# Tuning a nanobody against TusB

TusB is a small subunit of a bacterial sulfur-transfer complex, and the version here comes from Gammaproteobacteria. The binder is a nanobody of 124 residues.

Target sequence: MKLITLTKPLLDTTALSAICAPGDAILLRQDAVYLCLQPGLTLPVPVLALASDVQWRNIVPQTKVELIDDARWVELCASANQNLLWN

Starting nanobody: QVQLQESGGGLVQAGGSLRLSCAASGRTDSISATGWFRQAPGKEREFVAAVSRLSGSTYYADSVKGRFTISRDNAKNTVFLQMNSLKPEDTAVYYCAGAKFFSGTLGESEFDYWGKGTQVTVSS

The site spans strand residues A25, L48 and E66 to I68, loop residues including P44, V45, P46 and K64, and a helix carrying R72 and L76. The nanobody meets it mainly with its CDR2 and CDR3 loops. Numbering runs sequentially along each chain and follows no antibody scheme.

All structures and binding effects here are computed, and none has been tested experimentally. Each step is compared with the baseline, the best design up to that point.

## S55D

Does S55D impair binding? Yes, predicted binding is severely impaired. The binder's S55, in CDR2, lies against the target's E66 and hydrogen bonds to it. With aspartate there, the model cannot place the nanobody reliably. A negative charge beside a glutamate is a plausible cause, though the larger side chain could also matter. Serine stays.

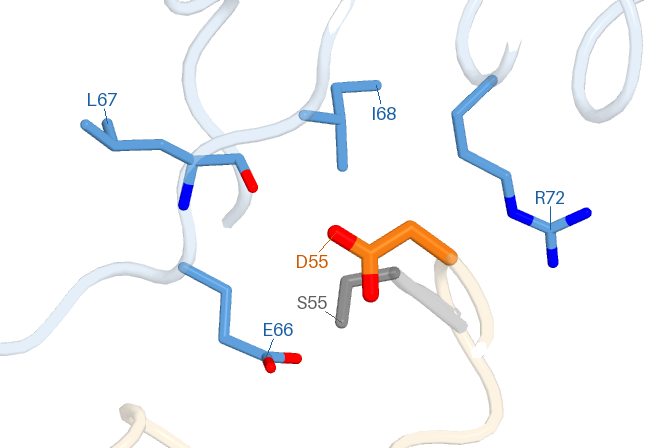
S55D laid onto the earlier design's pose near E66, L67, I68 and R72, with the old side chain gray, the new one orange and target residues blue. Here and below, any dashes link polar atoms that lie close in one sampled model; the text goes by what most predictions agree on, which may be fewer bonds.

## F101L

What would you expect from F101L? Expect stronger binding. In CDR3, the binder's F101 rests against the target's P44, V45 and P46. Leucine gives up P44 but keeps the other two, so the gain does not come from touching more residues. A smaller, flexible hydrocarbon may simply settle onto this nonpolar loop better than a rigid ring. F101L joins the baseline.

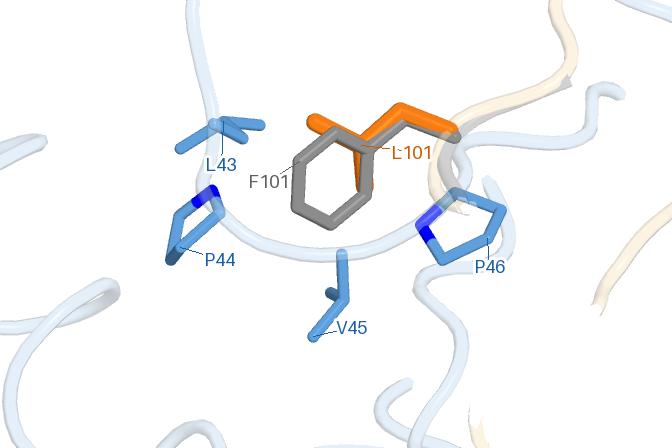
F101L beside the target's L43, P44, V45 and P46.

## L54Y

Should L54Y be avoided? Yes, predicted binding drops steeply. The binder's L54, in CDR2, nestles against the target's A25, P46 and L48, while its backbone hydrogen bonds to R72. Tyrosine keeps all of this and reaches L76, and the binder's D29 picks up the target's G23.

Elsewhere, however, the binder's S32 leaves P46, its Y59 loses a hydrogen bond to E66, and its F102 comes away from E66. The bulky ring seems to shift the nanobody at the expense of the wider interface. Leucine stays.

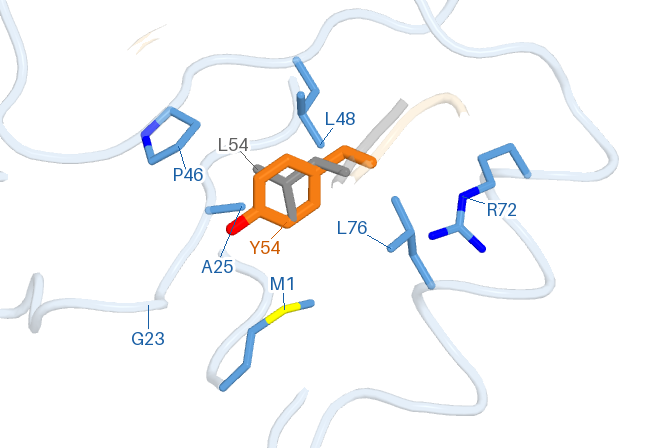
L54Y among target residues including A25, P46, L48, R72 and L76.

## S52D

Does S52D leave affinity intact? No, predicted affinity falls sharply. The binder's S52 is another CDR2 serine that hydrogen bonds to the target's E66, and the aspartate variant has no dependable modeled pose. Swapping a small hydrogen-bond donor for a carboxylate probably removes that bond and adds repulsion. The baseline keeps S52.

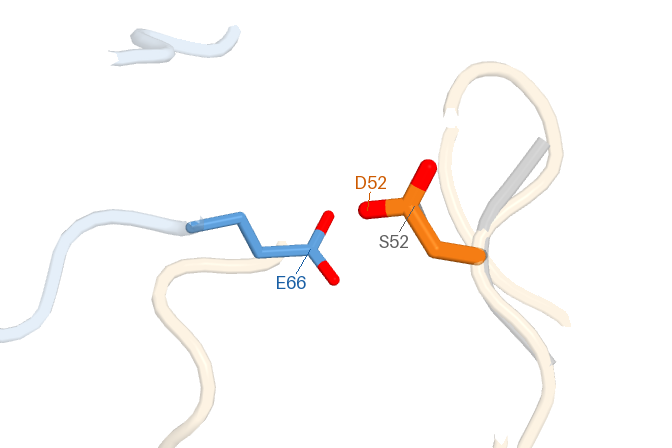
S52D laid onto the earlier design's pose, next to the target's E66.

## G104P

Would the G104P variant lose grip on the target? Yes, its modeled grip loosens. The binder's G104, in CDR3, only grazes the target's E66, and proline makes no consistent contact. So little is lost that the contacts hardly explain the result. Glycine may allow a backbone shape that other residues find difficult, and it is retained.

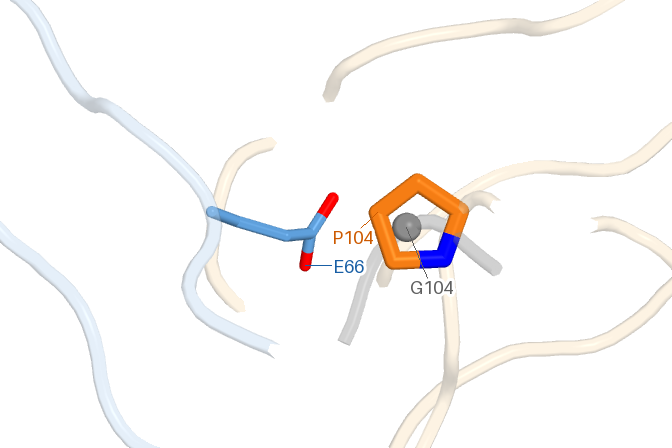
G104P near the target's E66.

## S55N

Does S55N impair binding? Yes, the predicted loss is large. Asparagine is uncharged and can donate hydrogen bonds, so in principle it could take over the bond from the binder's S55 to the target's E66. Yet, as with aspartate, no reliable pose emerges. Charge alone cannot explain both results, which suggests that this spot needs serine's small size or exact geometry. S55 stays.

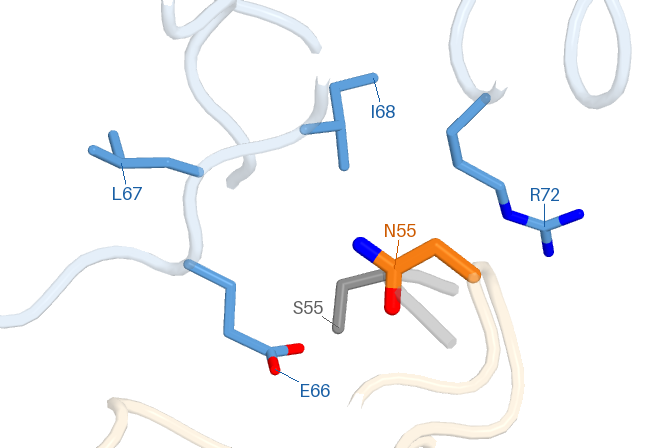
S55N laid onto the earlier design's pose, with the target's E66, L67, I68 and R72.

## S103I

What would you expect from S103I? Expect weaker binding. The binder's S103, in CDR3, sits against the target's K64, and isoleucine does the same, so the contacts offer no explanation. The larger, branched side chain may crowd the loop without gaining a new partner. The replacement is dropped.

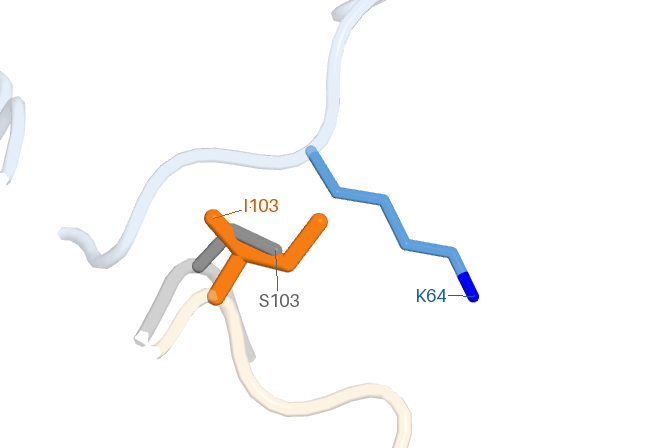
S103I beside the target's K64.

## S52K/L54Y/S57G/L101F

Should S52K/L54Y/S57G/L101F be avoided? Yes, predicted binding is far weaker. In the baseline, the binder's S52 bonds to the target's E66, L54 fills the patch around A25, P46 and L48, S57 brushes E66, and L101 covers V45 and P46. With all of them replaced, the model finds no convincing arrangement.

L54Y was already costly alone, and L101F undoes an earlier gain. The effects of S52K and S57G cannot be separated out, although a lysine meant for a glutamate's company in simple charge terms evidently does not rescue the set. None is kept.

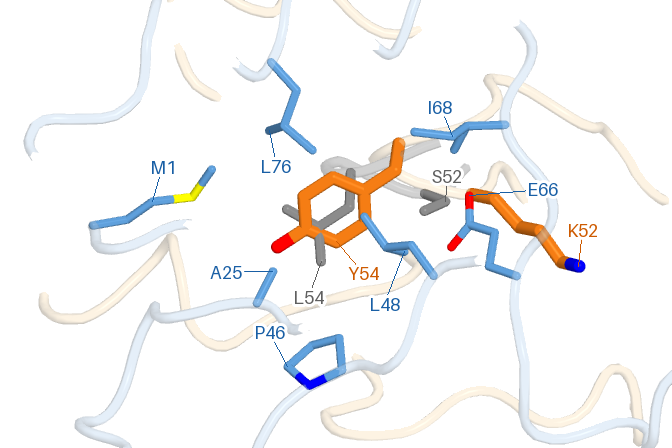
The L54Y and S52K replacements, with target residues including A25, P46, L48 and E66.

## G104E

Does G104E leave affinity intact? No, computed affinity drops. Where the binder's glycine only skims the target's E66, glutamate makes a hydrogen bond to the backbone of L67. That new bond is not enough. Nearby E66 may repel the added charge, but since neutral proline also does worse, the simpler inference is that CDR3 benefits from glycine's flexibility or lack of bulk. G104 stays.

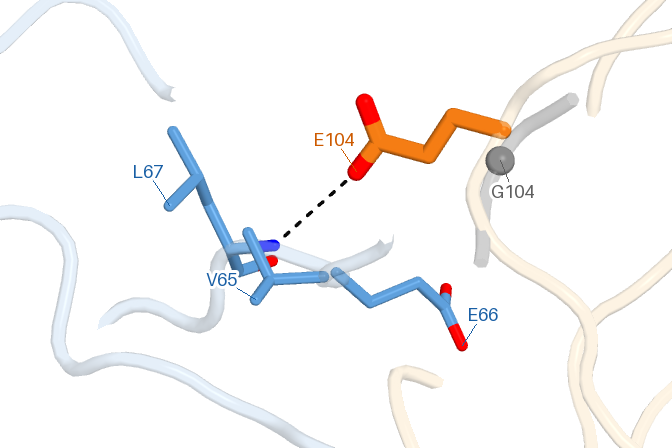
G104E alongside the target's V65, E66 and L67.

## L101Y

Would the L101Y variant lose grip? Yes, its predicted grip loosens. Tyrosine keeps the binder's contacts with the target's V45 and P46, adds P44, and hydrogen bonds to the P44 backbone. The contacts alone would suggest the opposite outcome. Both phenylalanine and tyrosine trail leucine, hinting that an aromatic ring fits less comfortably here. Leucine remains.

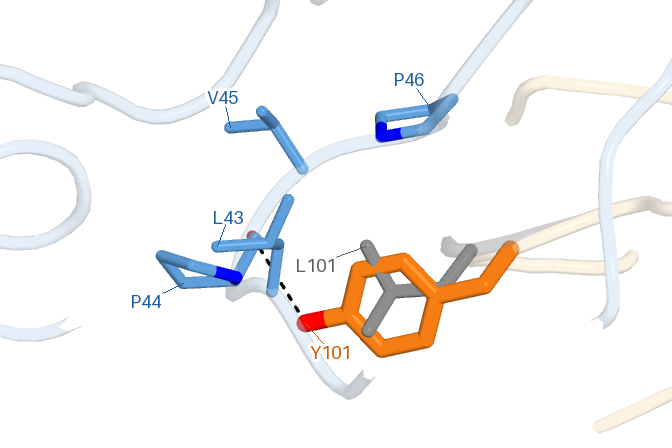
L101Y against the target's L43, P44, V45 and P46.

## S57K

Does S57K impair binding? No, it improves predicted binding. The binder's S57, in CDR2, has only a glancing contact with the target's E66. Lysine is long enough to hydrogen bond to the backbone of L67, and its positive charge may also suit the neighborhood of E66, although no salt bridge appears.

The glutamate at 104 reached the same target residue with the opposite result, so a new hydrogen bond has to be weighed against what it replaces. S57K enters the baseline.

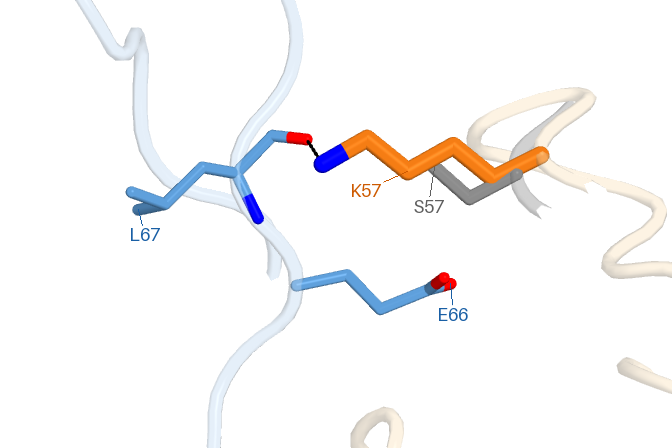
S57K near the target's E66 and L67.

## L101I

What would you expect from L101I? Expect roughly unchanged binding. The binder's leucine covers the target's V45 and P46, whereas isoleucine shifts to P44 and V45. A hydrocarbon of the same size appears to serve about equally well along this loop. With no clear gain, the baseline keeps leucine.

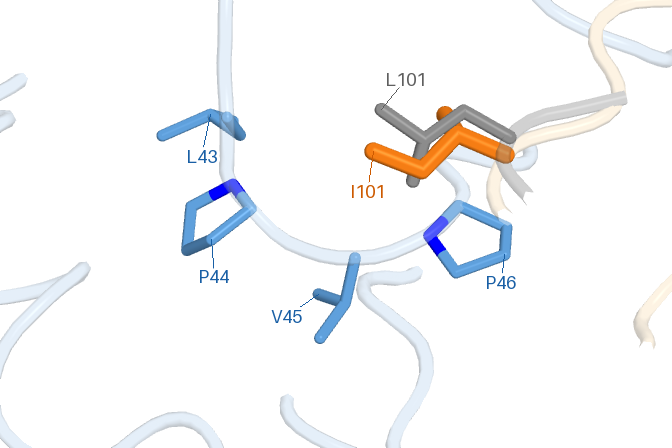
L101I beside the target's L43, P44, V45 and P46.

## S103L

Should S103L be avoided? Yes, modeled binding drops heavily. The binder's S103 lies against the target's K64, and with leucine in its place the pose of the whole nanobody becomes uncertain. Taken with the isoleucine result, this suggests that position 103 has little tolerance for bulky hydrophobic side chains. Leucine is not adopted.

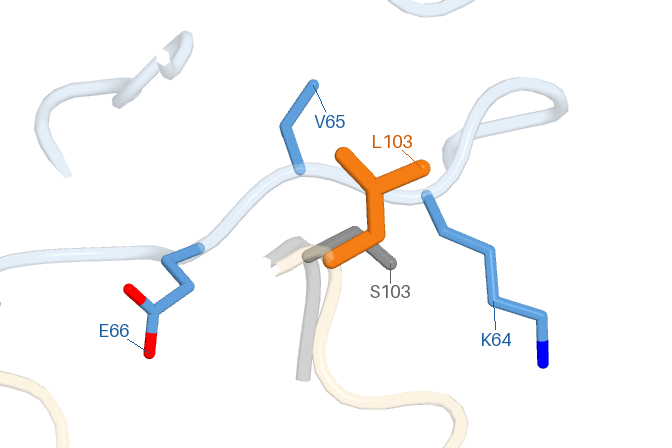
S103L with the target's K64, V65 and E66.

## L101Y with K57 in place

Does L101Y leave affinity intact now that the binder carries K57? No, predicted affinity falls a long way. Tyrosine again hydrogen bonds to the backbone of the target's P44 and touches P44 and V45, but this time it loses the P46 contact that leucine makes. That loss is unlikely to be the whole story, since isoleucine gives up P46 at no evident cost. The aromatic ring again looks like a poorer fit, and L101 stays.

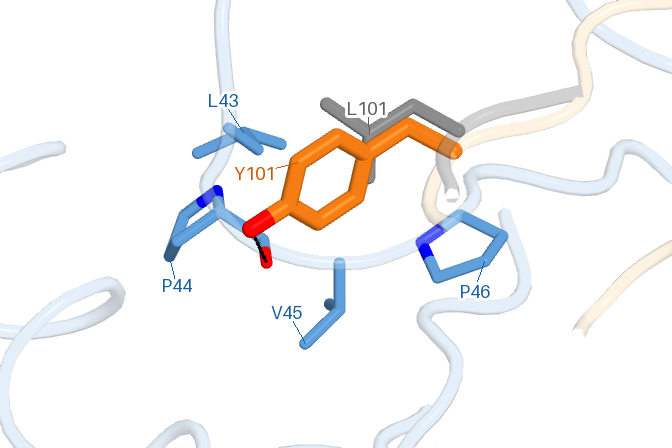
L101Y in the K57 design, next to the target's L43, P44, V45 and P46.

## R53Y/G56L/K100E/S103G

Would the R53Y/G56L/K100E/S103G variant lose grip? No, its predicted grip tightens. In the binder's CDR2, Y53 keeps the backbone hydrogen bond to the target's R72 that arginine made. G56 hardly reached R72, but leucine lies against it, plausibly using the hydrocarbon portion of the arginine.

In CDR3, position 100 only brushes the target's P46, whether it is lysine or glutamate. G103 trades serine's contact with K64 for light touches along K64, V65 and E66, and the binder's unchanged E110 gains a salt bridge to K64. Trimming position 103 may make room for that pairing, but this step cannot assign credit to any one replacement. The whole set joins the baseline.

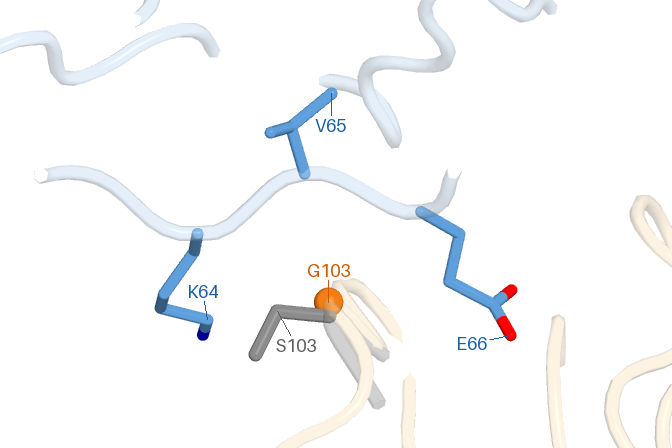
The S103G replacement beside the target's K64, V65 and E66.

## S30T/L54T/L56S/L101M

Does S30T/L54T/L56S/L101M impair binding? Yes, predicted binding weakens. In CDR1, the binder's S30 grazes the target's P22 and G23, while threonine has no lasting contact. T54 still touches P46 and L48 but loses A25 and the backbone bond to R72. S56 retains only a faint contact with R72, and the binder's Y53 loses its backbone bond to that residue too.

M101 keeps leucine's contacts, which in this baseline include a backbone hydrogen bond to the target's K64, and adds P44. The loosening of CDR2 around R72 is the likeliest cause, though no replacement is isolated. The baseline stands.

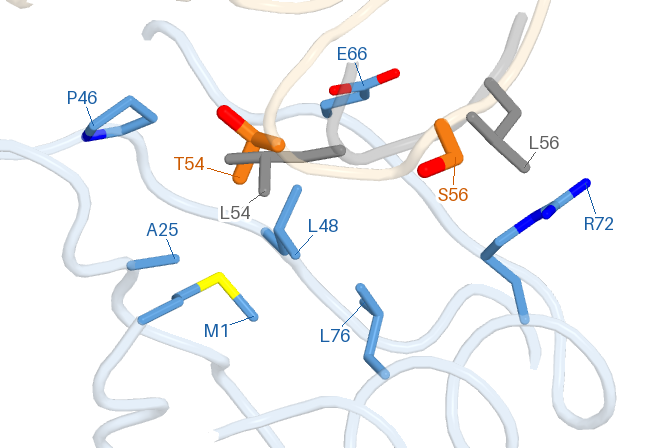
The L54T and L56S replacements among target residues including A25, P46, L48 and R72.

## Y53R

What would you expect from Y53R? Expect about the same binding. Restoring the binder's original arginine exchanges the backbone hydrogen bond to the target's R72 for slight contacts with M1, G23 and R72. This suggests that R53Y contributes little to the gain of the set it arrived with. Tyrosine stays, as reverting brings no clear benefit.

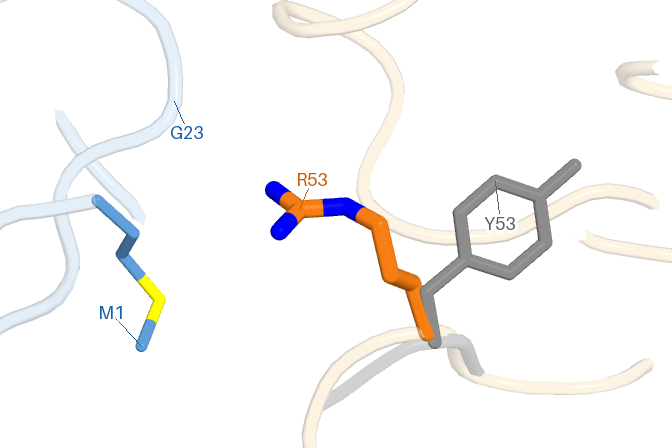
Y53R near the target's M1 and G23.

## The resulting design

The best design carries R53Y/G56L/S57K/K100E/F101L/S103G. It is predicted to bind far better than the starting nanobody, and its interface is modeled with confidence.

Final nanobody: QVQLQESGGGLVQAGGSLRLSCAASGRTDSISATGWFRQAPGKEREFVAAVSYLSLKTYYADSVKGRFTISRDNAKNTVFLQMNSLKPEDTAVYYCAGAELFGGTLGESEFDYWGKGTQVTVSS

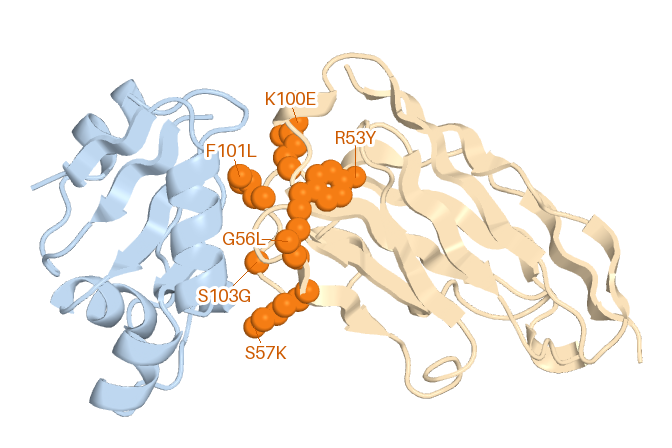
The whole final complex, with the target pale blue, the binder pale orange and the side chains that differ from the start as orange spheres.

## What TusB wants from a binder

The predictions favor small hydrogen-bond donors around the target's E66. The binder's S52, S55 and Y59 all bond to it, and F102 rests against it. Keep both serines: aspartate is very costly at either position, as is asparagine at 55. Next door, lysine at 57 is favored and reaches the backbone of the target's L67.

On the nonpolar surface, the models prefer medium-sized aliphatic side chains. Leucine at binder position 54 suits the target's A25, P46 and L48, and leucine or isoleucine at 101 suits the loop from P44 to P46. Tyrosine does worse at both positions, even when it adds contacts.

At the edges, the best predicted design holds the target's R72 with L56 and the CDR2 backbone, and pairs K64 with E110, although those gains were never tested separately. Position 53 accepts tyrosine or arginine. In CDR3, the predictions favor keeping 103 small and 104 as glycine, avoiding leucine or isoleucine at the former and proline or glutamate at the latter.